# Interface substitutions in a minibinder against a DNA-binding protein

The target is a DNA-binding protein, or possibly one domain of it. Its site is a helical surface that mixes hydrophobic patches with charged and polar side chains.

Target sequence: MSTSNDDELSMLRNQRKLELQKQIEAQASKQVEAEFAEHQKQVENSAIDSAMKKLLTPDARSRLATISLATPERSNQIKQSIIHMYESKSFKPPMSDKQLKSLLLSQSKSRHSASIRRI

Starting minibinder (86 residues): SSFAERLERAQFIVRIFFTFGTEDLSPKKFRYYVLIVLHLARQVIRRTDDEEVRRRIRRYMRDIRGADIDEAISLMRDLLEYLREQ

The two are predicted to dock like this:
């Protein structure tokens, strides 16, 4: 009885020790992934900005930089749209400030229509 | 973000490197992105049961480490497409 209870407590302690080790390993793995994701994001932003230097006139880049200070997520969406437009050959680089303003107006109207449908 | 999403983002960025070059990107930032691609490759190595897949991914990783910038970009593009198929 006493020996049996001691064995059960020992098993429970060992089980908790293994669970704690598993939690520590999972947390360390999560931290490594978070560091990679953060650095991945920084390099991605640098690569996209380098593409903007080649795709936009200086005036257009200046306007986009102002938007980046005020609304970073909107700016990122605009940059990705410009790259997609280049890949689909929808404009001839470099994009002028006037063309960028037209894109911004088109994007603003799309946002007012609630949401992009997922079909 | 899921593995599929991280893989898709990496493919997009490597396509940017291929299309626009890397001359405006610091060598440190380029090298770090190589490490990110290799990290994704190691995750597939750990998950796959197919020894031929592991061997092929390890070959890509070795070749990328020994390549100059332009060759590394091409190899990373090919590796990422191969990882996507697994």
């Amino acid at each position: 009885m006493s020996t049996s209870n001691d064995d059960e407590l020992s098993m429970l302690r060992n089980q908790r020790k293994l669970e704690l080790q598993k939690q520590i390993e999972a947390q360390a793995s999560k931290q490594v992934e978070a560091e990679f994701a953060e650095h991945q994001k920084q390099v991605e932003n640098s690569a996209i900005d380098s593409a903007m230097k080649k795709l936009l006139t200086p005036d257009a880049r200046s306007r986009l930089a102002t938007i980046s200070l005020a609304t970073p997520e909107r700016s990122n969406q605009i940059k990705q749209s410009i790259i997609h437009m280049y890949e689909s050959k929808s404009f001839k680089p470099p994009m002028s400030d006037k063309q960028l303003k037209s894109l911004l107006l088109s994007q603003s109207k799309s946002r007012h229509s609630a949401s992009i449908r997922r079909i | 973000s899921s593995f599929a999403e991280r893989l898709e983002r990496a493919q997009f960025i490597v396509r940017i490197f291929f299309t626009f070059g890397t001359e405006d990107l610091s060598p440190k930032k380029f090298r770090y992105y190589v490490l990110i691609v290799l990290h994704l490759a190691r995750q597939v190595i750990r998950r796959t049961d197919d020894e031929e897949v592991r061997r092929r991914i390890r070959r890509y990783m070795r070749d990328i480490r020994g390549a100059d910038i332009d060759e590394a970009i091409s190899l990373m593009r090919d590796l990422l497409e191969y990882l996507r198929e697994q």

Binder helices 1 and 2 lie against target residues in two stretches, Glu33 to Leu55 and Ile83 to Glu87. Each mutant is made from and compared with the reference, the best design up to that point. All structures and effects come from computation, and none has been measured experimentally.

## G21I

G21I ranks worse than the starting design. Loop residue Gly21 only grazes target Lys54, and isoleucine finds no steady partner. The neighboring Phe20 backbone hydrogen bond and Glu23 salt bridge to that lysine disappear, suggesting that the loop relies on glycine's flexibility.

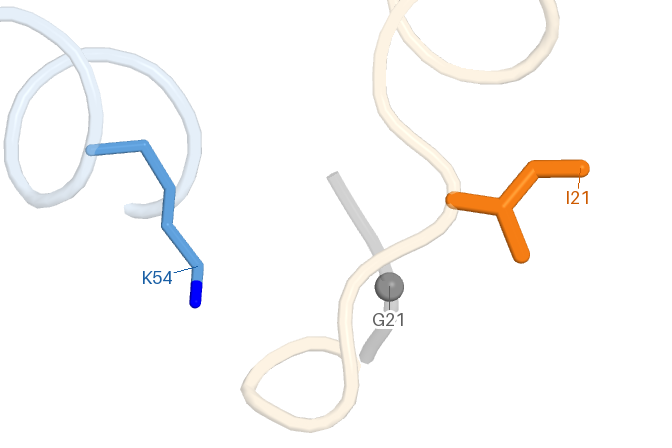
G21I beside target Lys54, with the old side chain gray, the new one orange and target residues blue. Only one of the repeated predictions is pictured each time, with dashes for its possible hydrogen bonds; some don't hold up in repeat predictions, and the text doesn't count them.

## R6I

With R6I, the design ranks far worse. In helix 1, Arg6 forms a salt bridge with target Glu33, which isoleucine cannot do. The mutant has no confidently predicted binding mode, so the loss of this pair is only a plausible cause.

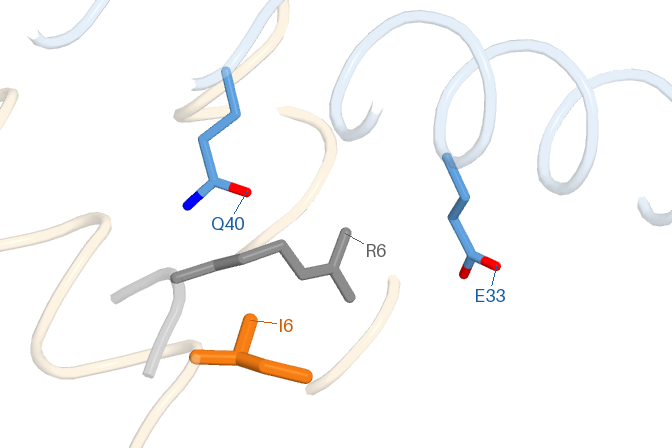
R6I with target Glu33 and Gln40.

## R9L and F20I

The R9L/F20I mutant ranks far worse. Both positions are in helix 1: Arg9 pairs with target Glu44, while Phe20 rests against target Ala51, Leu55 and Tyr86. A charge and an aromatic ring go together, no reliable complex emerges, and their effects cannot be separated.

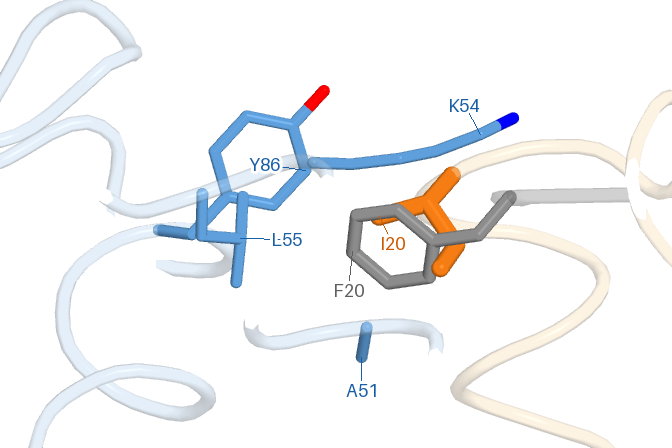
F20I with target Ala51, Lys54, Leu55 and Tyr86.

## I13K

Introducing I13K makes the design rank far worse. Ile13, in helix 1, packs against target Glu44 and Ile48, whereas the lysine mutant cannot be placed with confidence. Burying a charge here probably costs more than the nearby glutamate can repay.

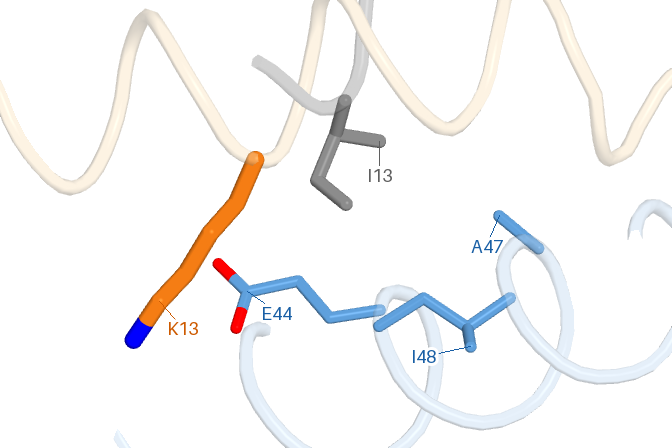
I13K laid onto the earlier design's pose, with target Glu44, Ala47 and Ile48.

## F17Y

F17Y ranks better and becomes the reference. Phe17, in helix 1, only brushes target Val43 and Ala47, while tyrosine settles against Ala47. Binder Ile13 also reaches target Val43, and binder Asp24 pairs with target Lys53, although some contacts with target Glu44 are lost. The gain may reflect this broader resettling more than the added hydroxyl.

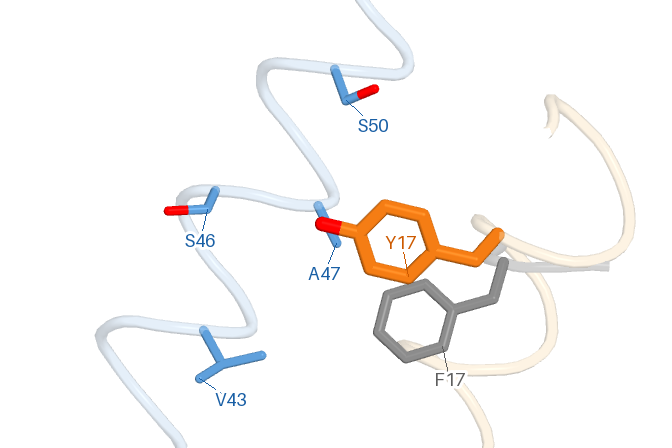
F17Y with target Val43, Ser46, Ala47 and Ser50.

## I36V

The I36V mutant ranks worse. Ile36, in helix 2, packs against target His39 and Gln40, but valine makes only glancing contact with target Phe36. In this background, the shorter side chain appears to leave the surface underfilled.

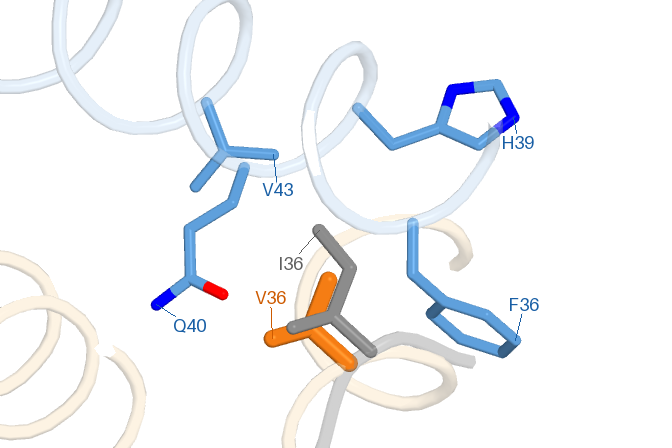
I36V with target Phe36, His39, Gln40 and Val43.

## R6E

Reversing a charge with R6E gives a design that ranks worse. Binder position 6 keeps its backbone hydrogen bond to target Gln40 but loses the salt bridge to target Glu33. Both replacements of Arg6 thus point to a preference for positive charge, though the contacts do not explain why isoleucine has the larger effect.

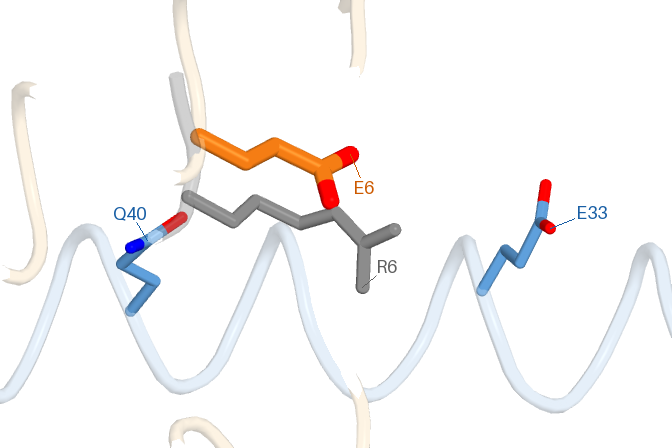
R6E with target Glu33 and Gln40.

## K29I and I36V

Together, K29I and I36V rank better, and both are carried forward. In helix 2, Lys29 hydrogen-bonds to target Ser46, whereas isoleucine packs across target Gln42, Val43 and Ser46. Val36 now retains the contacts with target His39 and Gln40. Since I36V alone is unfavorable, replacing the lysine probably drives the gain, either directly or by helping valine fit.

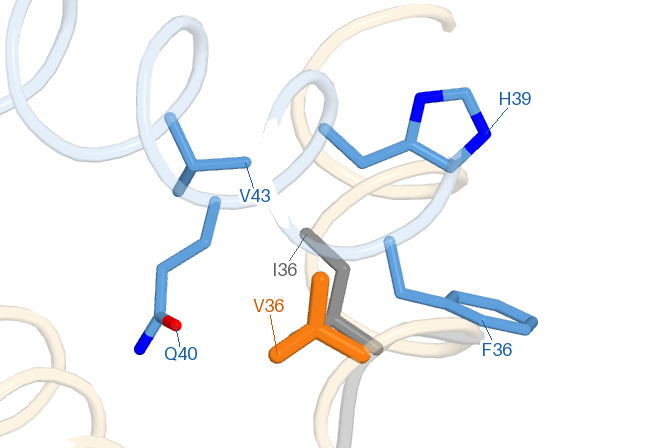
I36V in the double mutant, with target Phe36, His39, Gln40 and Val43.

## Y33L

Y33L ranks better and joins the reference. Tyrosine and leucine at this helix 2 position both pack against target Val43. The main difference lies elsewhere, as binder Arg6, Val36 and Leu40 gain contact with target Phe36 while Leu35 loses it. The smaller side chain may let the helices seat more closely.

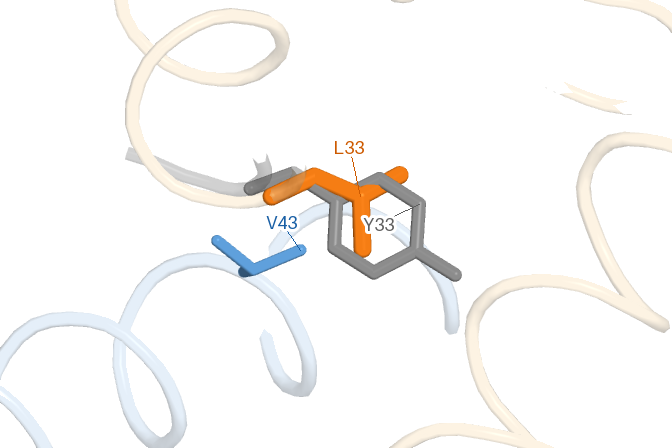
Y33L with target Val43.

## R9Y

Substituting R9Y leaves the design ranking worse. Binder Arg9 lies against target Gln40 and forms a salt bridge with target Glu44, but tyrosine scarcely reaches the glutamine. A neutral ring seems a poor replacement for a long, positive side chain beside this acid.

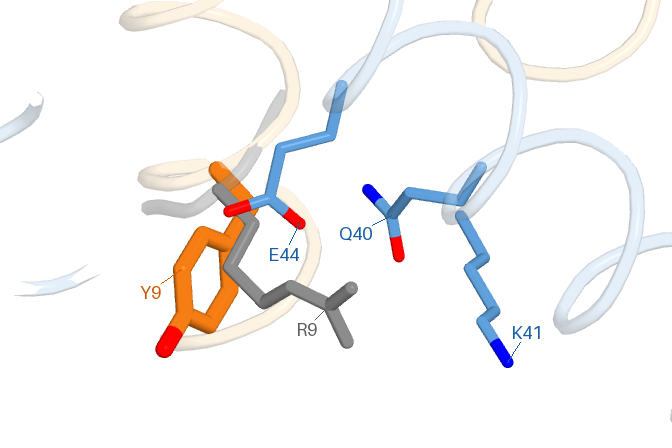
R9Y with target Gln40, Lys41 and Glu44.

## A10Q

The A10Q mutant ranks far worse. Ala10, in helix 1, makes slight contact with target Gln40, while glutamine packs against target Phe36 instead. Binder Arg6 loses its hold on both residues, and binder Ile13 leaves target Val43. The larger side chain probably lacks room and displaces the binder.

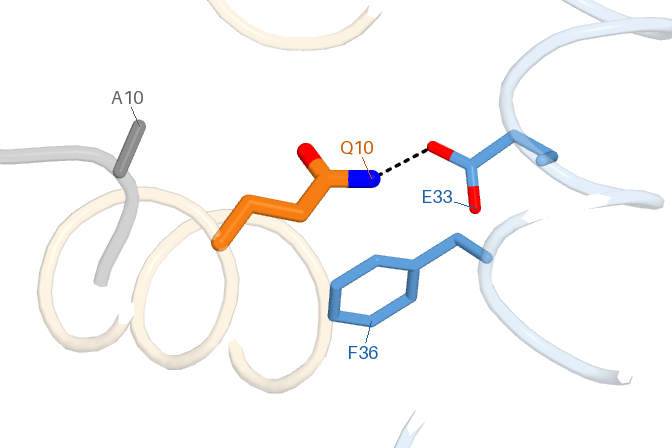
A10Q with target Glu33 and Phe36, the old binder laid onto the new pose.

## I29T

I29T ranks about level with the reference and is not kept. Binder Ile29 touches target Val43 and Ser46, and threonine keeps only the former. Its similar branched shape may be enough, suggesting that this position need not be fully hydrophobic.

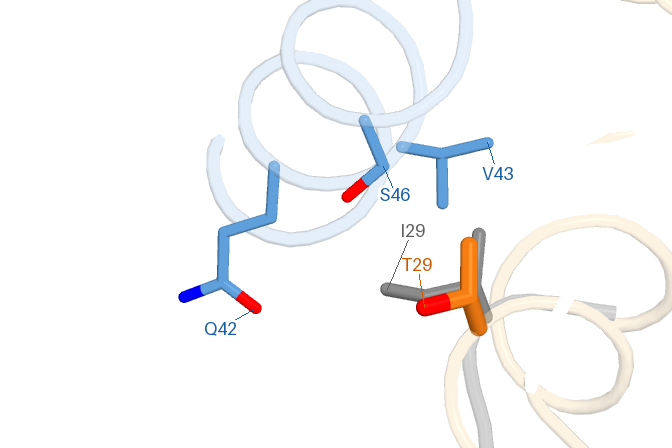
I29T with target Gln42, Val43 and Ser46.

## Y17L

With Y17L the ranking is essentially unchanged, and Tyr17 stays. The binder's tyrosine packs against target Ala47 and, in this reference, hydrogen-bonds to its backbone. Leucine preserves only the packing, so neither the ring nor the hydrogen bond appears essential.

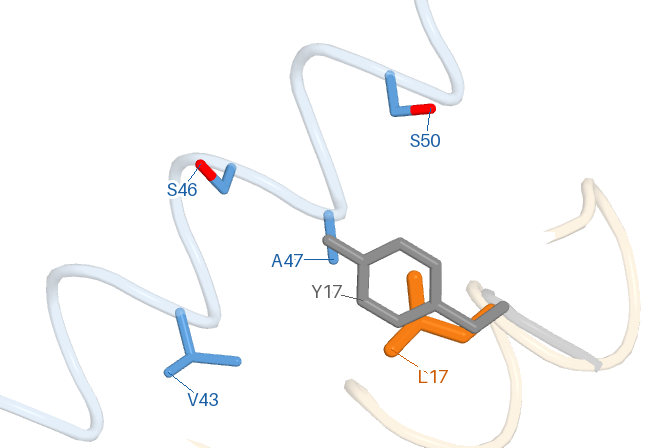
Y17L with target Val43, Ser46, Ala47 and Ser50.

## R9Q and R15I

Combining R9Q and R15I produces a mutant that ranks worse. In helix 1, Gln9 still touches target Gln40 but lacks the salt bridge to target Glu44. Ile15 has no steady contact, whereas Arg15 pairs with target Glu87. Lost charge complementarity is the likely cause, but the share of each substitution is unknown.

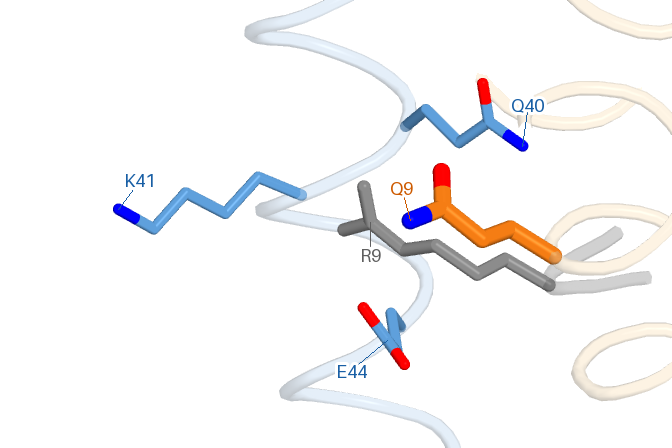
R9Q with target Gln40, Lys41 and Glu44.

## I29G and L33K

The I29G/L33K pair ranks far worse. Binder Ile29 and Leu33 both cover target Val43, and the mutant yields no dependable model of the complex. Glycine may weaken helix 2, and lysine brings charge to a nonpolar contact, so either or both could be responsible.

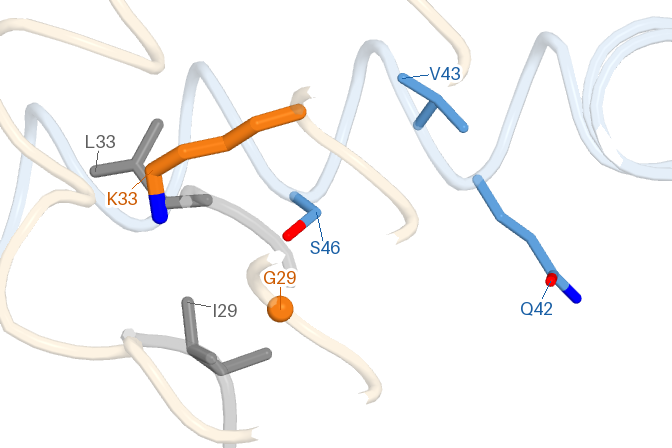
I29G and L33K with target Gln42, Val43 and Ser46.

## I29D

I29D ranks much the same as the reference, which is retained. Aspartate gives up the binder's Ile29 packing against target Val43 and Ser46 but hydrogen-bonds to target Gln42 and Ser46. Polar contacts can apparently stand in for packing here, so the earlier K29I gain need not stem from hydrophobicity.

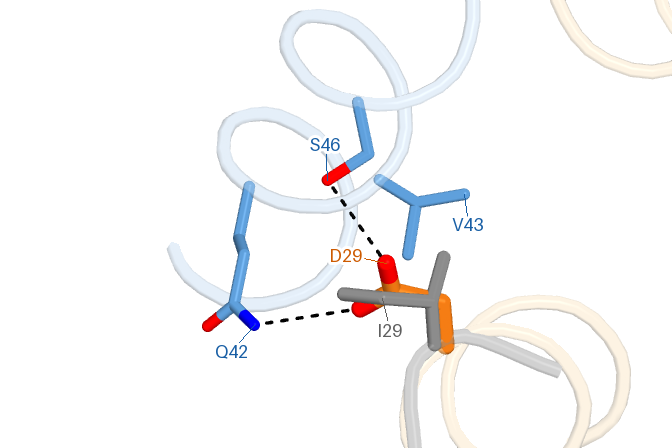
I29D with target Gln42, Val43 and Ser46.

## E23D and L40G

E23D with L40G ranks neither better nor worse, and neither substitution is adopted. In the binder's loop, Asp23 forms a salt bridge with target Lys54, which Glu23 only skims in the reference. In helix 2, Gly40 loses the leucine's contact with target Phe36. The effects may cancel, or both may be small.

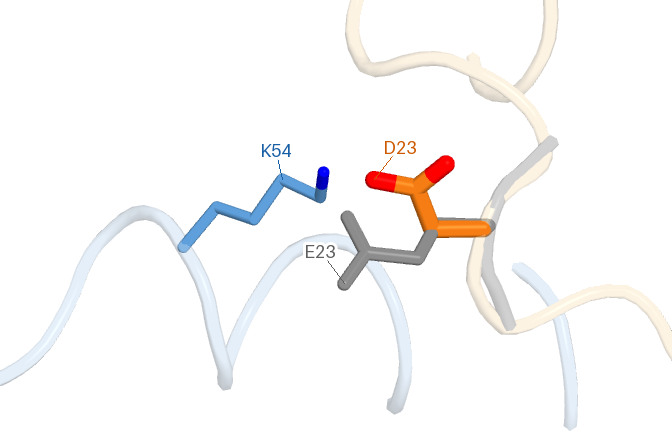
E23D with target Lys54.

## Final design and what the predictions favor

The best design carries F17Y, K29I, Y33L and I36V. It ranks far better than the start, and its interface is predicted with confidence.

Final sequence: SSFAERLERAQFIVRIYFTFGTEDLSPKIFRYLVLVVLHLARQVIRRTDDEEVRRRIRRYMRDIRGADIDEAISLMRDLLEYLREQ

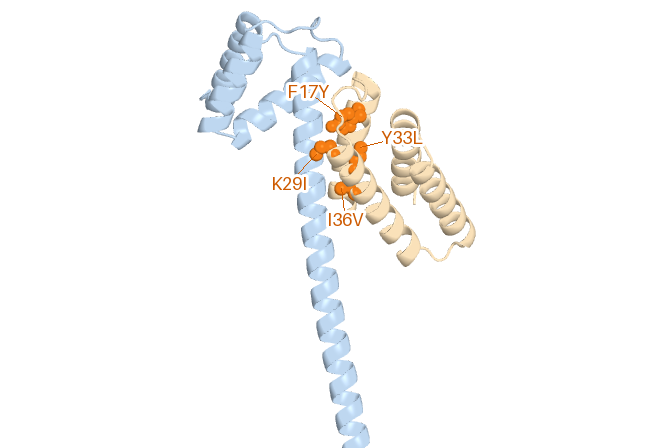
The final complex, with the target pale blue, the binder pale orange and side chains that differ from the start shown as orange spheres.

The predictions favor a hydrophobic center flanked by positive charges. Binder Arg6 and Arg9 meet target Glu33 and Glu44, and every mutant that replaces either ranks worse. Binder Arg15 meets target Glu87, though it is not tested alone.

In helix 1, binder Phe12, Ile13, Ile16 and Phe20 cover a surface that includes target Val43, Ala47, Ile48, Leu55, Ile83 and Tyr86. Of these binder residues, only Ile13 is probed individually. Binder position 17 accepts tyrosine or leucine against target Ala47.

In helix 2, leucine is favored over tyrosine at position 33, facing target Val43. Position 29 accepts isoleucine, threonine or aspartate, and valine at position 36 is favorable only as part of the combination with K29I.

The changes to avoid are removing the arginines that face the target's acids, adding charge at binder position 13, enlarging Ala10 and putting a bulky, branched residue in place of loop Gly21.